Mutating a minibinder against Cas5

The target was the type I-C CRISPR-associated protein Cas5 from Bacillota: MEGNKMFRVHAYGDLALFARPELTIDKFSYPMITPPAARGLMECIYWHPGVEWIIDRIYVRSQIKYVNTSFDSSTSVFALQNVDYIIDSHFVITDKAGPADNPGKITDIIRRRLDRENYYKSPYFGSAEFPAYVEPCPFKHIKTAYTGILDLGLMPYTYDYTKNTPSPFFFHACLNEGILDLKRPPKLLR

The starting design was a 66-residue minibinder: QKLSKSNNITFDFEAHKKLQKIDKALYKLYQRPDDDDDDDDDELEELKEKLQRLMQKFIQYLRSQQ

Predicted structure:
Amino acid sequence: MEGNKMFRVHAYGDLALFARPELTIDKFSYPMITPPAARGLMECIYWHPGVEWIIDRIYVRSQIKYVNTSFDSSTSVFALQNVDYIIDSHFVITDKAGPADNPGKITDIIRRRLDRENYYKSPYFGSAEFPAYVEPCPFKHIKTAYTGILDLGLMPYTYDYTKNTPSPFFFHACLNEGILDLKRPPKLLR
Amino acid sequence: QKLSKSNNITFDFEAHKKLQKIDKALYKLYQRPDDDDDDDDDELEELKEKLQRLMQKFIQYLRSQQ
């Protein structure tokens, strides 16, 4: 497993719905992109069974604002409005990688796809009707939308896919200066 | 720049407190053993109903802020 190359992307869009699972008719988004959704964005750029994306940090660059997108007054769909994130991530090689799946080659493919906006799949924010625009971002200082500590409550960190229905592992999400720092593995709740 | 101001719901302290109650119920729901139905289905169903009621109150609160 050679060198963990860090990737930084700028991901933004007009609307996002990272739906909390406890509602089935009304819908309410988590207050920001979740780690699984961020992994999903990176998988839209590059996906292979021999590669696993790890999200290291998410910078929240716009204020958290909800908008009710429902046309029906009897139901509510509270989506996030004008989302803007910078996501730091890296990948690791899994045991499903073949001899041709070396980190240097994979890194080159990912960089070429980001530079050319040649995605494996069209990225989206929670729902395919909410497109996500993803582009490379230089490593420099990032101004976020928040200062201090902001407690966002519980969010899914990953899912247990060994069952028919994916079961979430939750963590206590907290922004520090507008940053969700995931480099130190969070304490997971089950 | 002021066009959608009335439709926006800013994340505020009162909404945060309601969300924390929901998270506590969610935590209890996901803390239950995942290996069986030998836990009484009635107890699990009560936790799910409590979570749904809390989310409905949260949605009503958000609607009142519009």

The site spanned strands and loops of Cas5, mixing hydrophobic residues such as L23, F28, Y66, F78, L154 and F170 with charged ones such as R20, E22, D26, K65 and R190. All structures, and all verdicts on whether a mutation helped, hurt or preserved binding, came from computation rather than measurement.

Round 1 made D23->E + Y27->L in the binder's first helix, and the pair outperformed the start in silico. The starting design had no reliable placement on Cas5. Now E23 formed a salt bridge with target R20 and a hydrogen bond to the backbone of target L154, while L27 rested against target L154, F170, L189 and R190. Glutamate's longer reach and leucine's hydrophobic fit may both have helped. This became the running best.

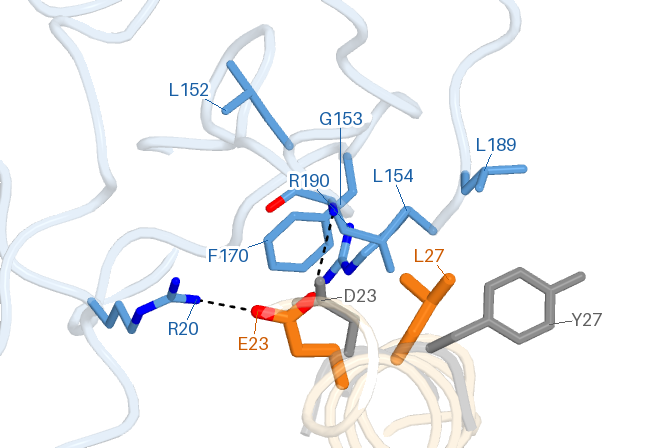
D23->E + Y27->L near target R20, L154, F170 and R190, with old side chains gray, new ones orange and target residues blue. These views use one predicted model apiece and draw its polar contacts as dashes; the text counts only contacts that most of the models share.

In round 2, F13->M + K48->H performed on a par with the running best and was not kept. F13 had touched target Y146, L150, L152 and L175, and K48 target E22, but neither replacement held a lasting contact. The binder shifted, and new contacts, including binder F11 with target F28, may have compensated.

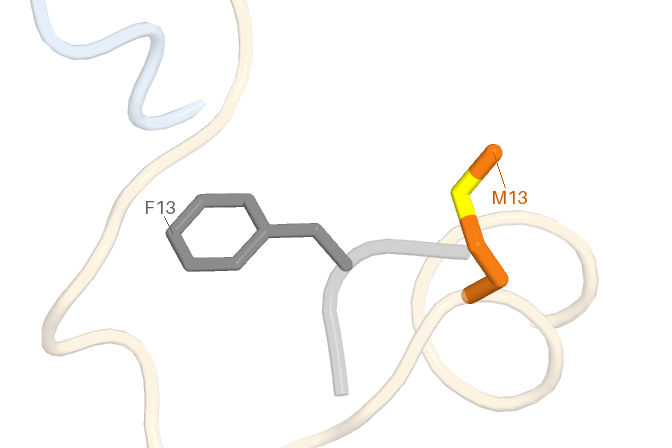
F13->M, with the old binder laid onto the new pose and no target residue close enough to draw.

Round 3 tried F58->Y in the second helix, which made no appreciable difference and was set aside. F58 had no persistent target contact, and tyrosine only grazed target F28, so the added hydroxyl seemingly had little to affect.

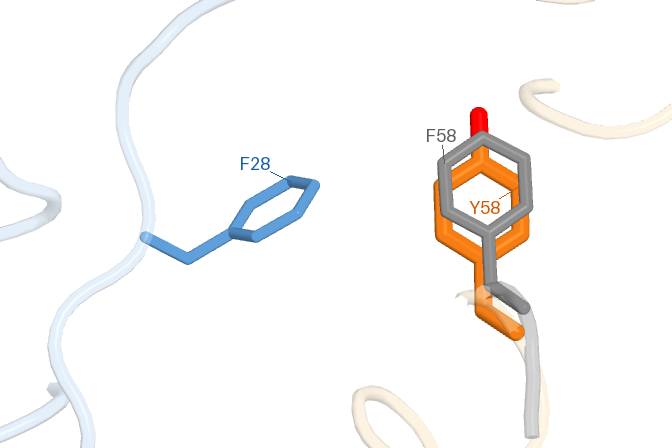
F58->Y beside target F28.

Q52->E, in round 4, underperformed in silico. From the second helix, Q52 had leaned on target D26 and hydrogen-bonded to its backbone, whereas the variant could not be placed reliably. A negative charge so near an aspartate was probably repelled.

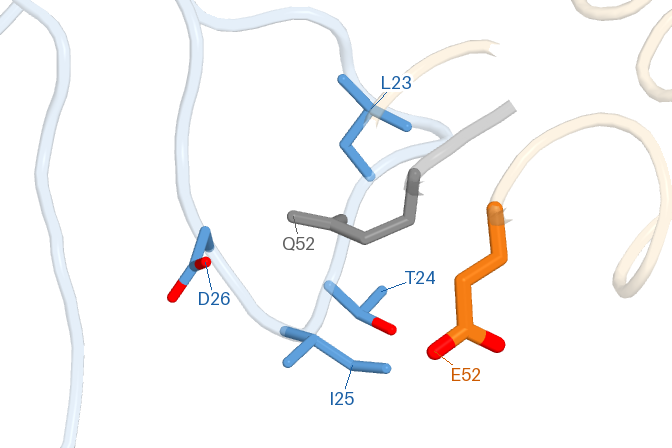
Q52->E laid onto the earlier pose, near target L23, T24, I25 and D26.

Round 5 combined Q31->K + L51->D, one in each helix, and underperformed by a wide margin. Q31 had hydrogen-bonded to the backbone of target R190, and L51 had lain against target E22 and L23. No convincing arrangement remained. Aspartate would plausibly suit neither an acidic nor a hydrophobic neighbor, though the lysine may share the blame.

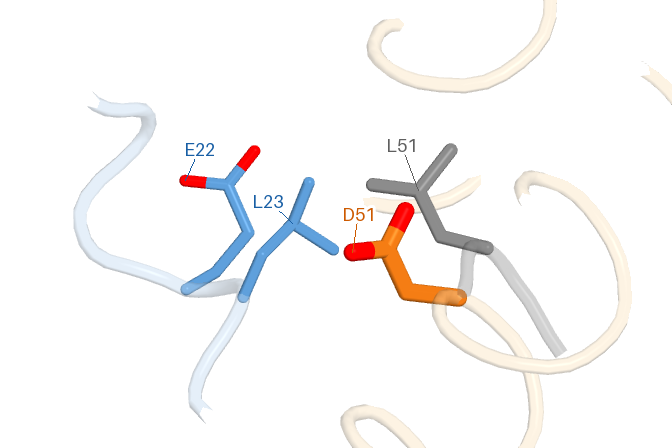
L51->D laid onto the earlier pose, near target E22 and L23.

With Q52->W, round 6 matched the running best, which stayed unchanged. Tryptophan gave up the hydrogen bond to target D26 and found no stable partner, but the binder moved, bringing its I9 onto target F78 and its F11 onto target F28. That bond thus looked dispensable, pointing to charge as the trouble in round 4.

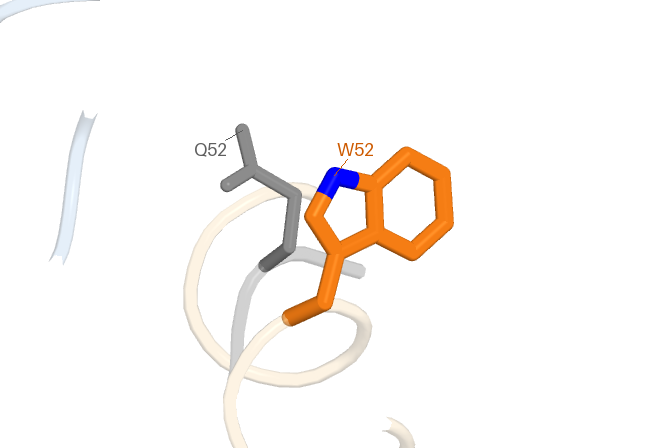
Q52->W, with the old binder laid onto the new pose and no target residue within drawing range.

Round 7 introduced F11->L in a binder loop, and it far outperformed the running best in silico. F11 had contacted target P31, I64, Y66 and L152, with a backbone hydrogen bond to I64. In a shifted pose, L11 sat against target F28 and Y66. Binder I9, I59 and L62 reached target F78, D26 and F28 respectively, while binder T10 and F13 lost contacts. The smaller side chain may have let loop and helix settle together on the aromatic surface. L11 was carried forward.

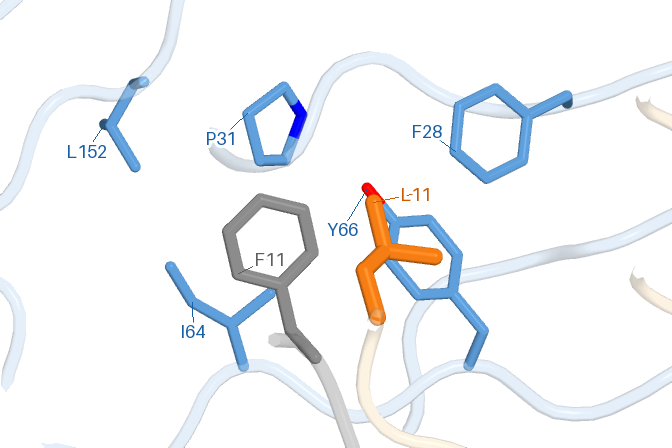
F11->L among target F28, P31, I64, Y66 and L152.

Round 8 applied F58->Y to this new running best, and it underperformed severely. F58 by now lay against target F28, and with tyrosine the binder had no dependable placement. A hydroxyl that was harmless in round 3 was presumably costly once the ring belonged to the interface.

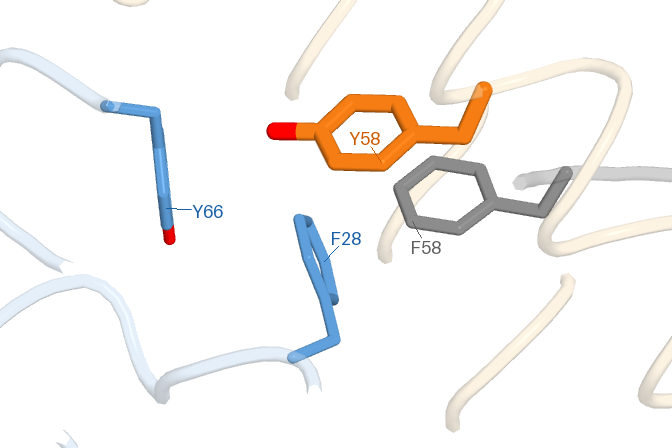
F58->Y with target F28 and Y66.

In round 9, L11->E + F58->Y also underperformed heavily, leaving no credible pose. Glutamate put a charge where leucine had met target F28 and Y66, which was probably unfavorable. However, Y58 alone had already caused a large loss, so glutamate's own effect remained unknown.

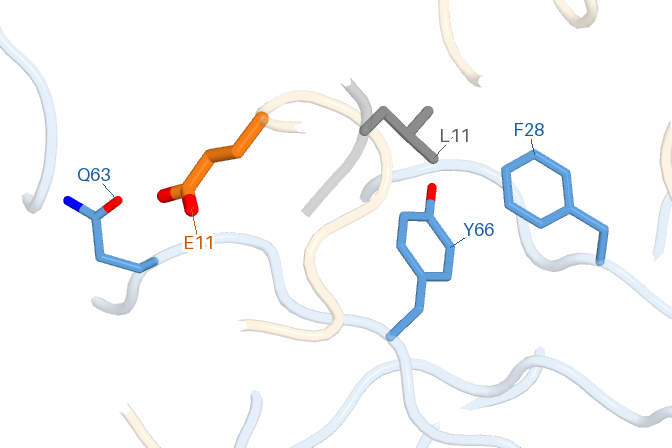
L11->E laid onto the earlier pose, near target F28, Q63 and Y66.

Round 10 paired N8->P + M55->Q and outperformed the running best in silico. In the loop, N8 had touched target K65 and hydrogen-bonded to target Q81, while proline nestled against both. In the second helix, Q55 kept methionine's contact with target L23 but not with E22. Binder S6 gained a hydrogen bond to the backbone of target N68, and binder Y30 lost one to target R190. Proline may have stiffened the loop usefully, but neither mutation was tested alone. Both were kept.

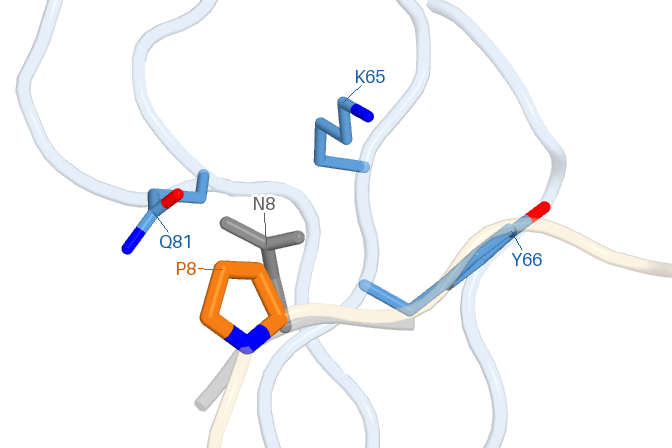
N8->P beside target K65, Y66 and Q81.

Q55->W followed in round 11 and outperformed that design, becoming the running best. Where glutamine had reached only target L23, tryptophan spread across target R20, E22, L23 and F28 and hydrogen-bonded to E22. A broad ring carrying an NH donor appeared well suited to this partly hydrophobic, partly charged patch.

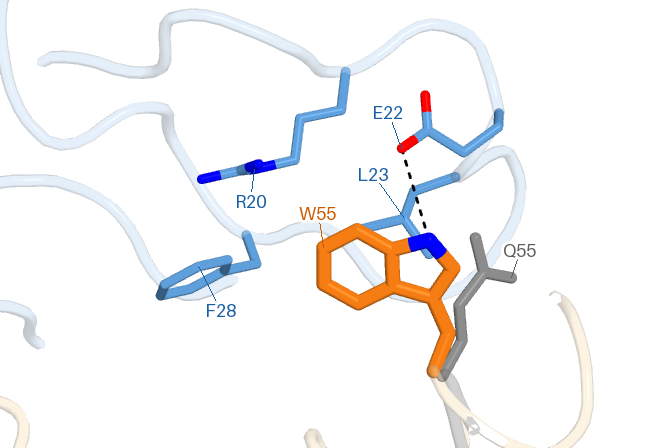
Q55->W among target R20, E22, L23 and F28.

Round 12 tested T10->Y in the loop, which came out level and was not adopted. Threonine had only brushed target I64 and K65, whereas tyrosine lay against K65. Binder L3 and S4 gained backbone hydrogen bonds to target Q81, but binder S6 lost its bond to target N68 and binder I9 left target Y66, apparently an even trade.

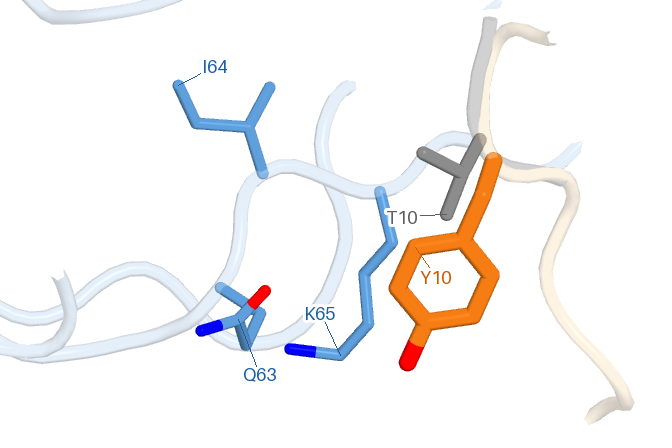
T10->Y near target Q63, I64 and K65.

In round 13, R63->H, late in the second helix, performed comparably to the running best without replacing it. Arginine had hydrogen-bonded to target S76 and the backbone of target S73 while resting on target F78. Histidine retained the S76 and F78 contacts, suggesting that the S73 bond mattered little.

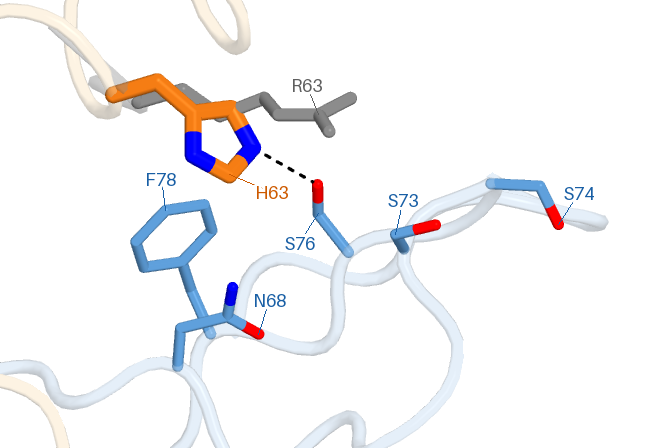
R63->H with target N68, S73, S76 and F78.

R63->K, in round 14, likewise tied in silico, so arginine stayed. Lysine lost the bonds to the target serines and kept only the packing against target F78. These hydrogen bonds probably added little, as often happens where water can substitute.

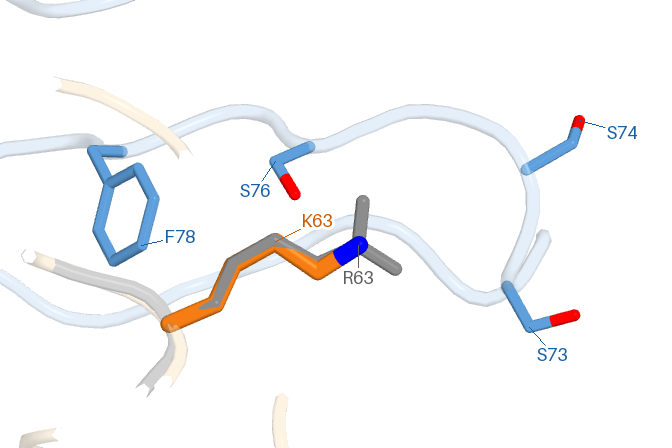
R63->K with target S73, S74, S76 and F78.

Round 15 placed L26->Y in the first helix and underperformed. Tyrosine preserved leucine's contacts with target E22 and F170 and added a hydrogen bond to E22. Yet binder Y30 stopped packing against target R190, and binder Q31 lost its bond to the backbone of target L189. The larger ring may have nudged that end of the helix away.

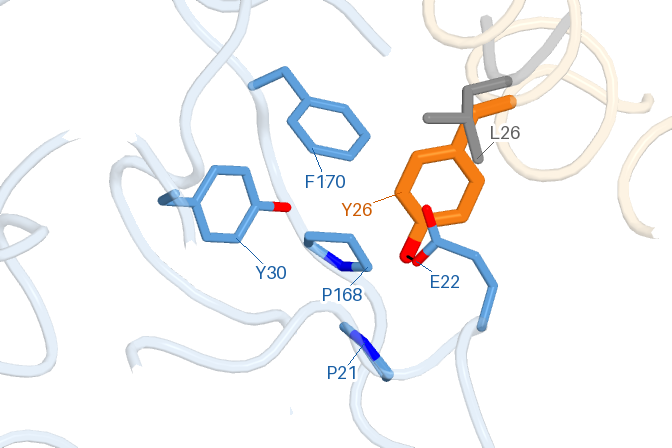
L26->Y near target P21, E22, P168 and F170.

Round 16 made L11->F + D34->R, both in loops, and underperformed in silico. Phenylalanine did not maintain leucine's contacts with target F28 and Y66, and position 34 had no lasting partner before or after. Binder I9 also left target Y66, and binder Q31 lost its bond to target L189. Round 7 suggested position 11 as the cause, although R34 could not be excluded.

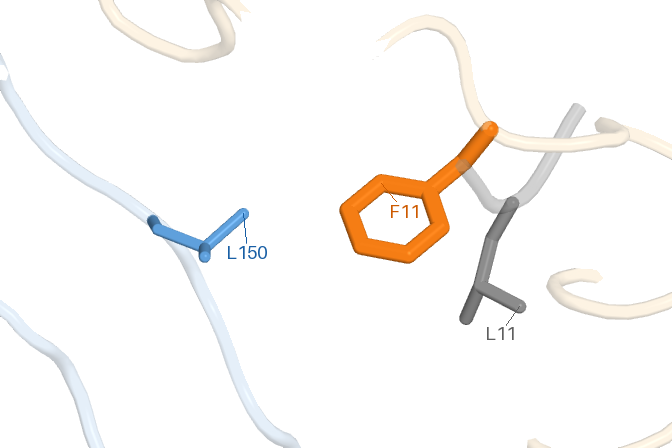
L11->F, with the old binder laid onto the new pose, near target L150.

The best design overall came from round 11. It carried N8->P + F11->L + D23->E + Y27->L + M55->W, had a confidently predicted interface and far outperformed the start in silico.

Its sequence was: QKLSKSNPITLDFEAHKKLQKIEKALLKLYQRPDDDDDDDDDELEELKEKLQRLWQKFIQYLRSQQ

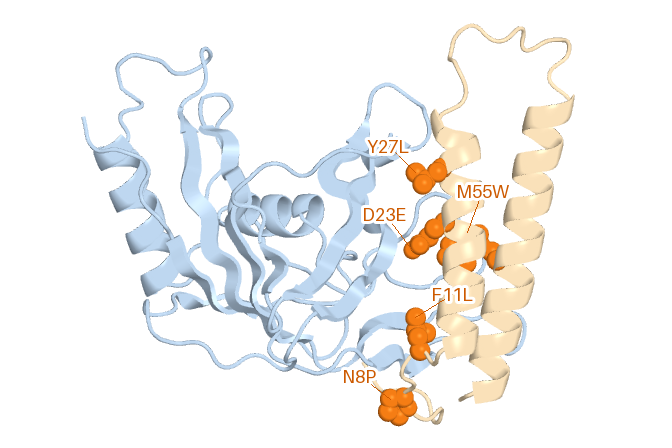
The final complex, with Cas5 pale blue, the binder pale orange and side chains that differ from the start as orange spheres.

The predictions favored a binder that covered target F28, Y66 and F78 with hydrophobic side chains: I9 and L11 from the loop, and F58, I59 and L62 from the second helix. They preferred leucine to phenylalanine at binder position 11, and tryptophan to glutamine at 55, facing target R20, E22, L23 and F28. Binder P8, by target K65 and Q81, and binder E23 and L27, by target L154, were favored only as parts of paired mutations. Binder L26, Y30 and Q31 extended the interface over target F170 and R190, while position 63 accepted arginine, histidine or lysine against target F78.

The predictions disfavored tyrosine at binder position 26, tyrosine at 58 once that ring met target F28, and an acid at 52 near target D26. Acids at binder positions 11 and 51 also looked worth avoiding, though neither was tested alone.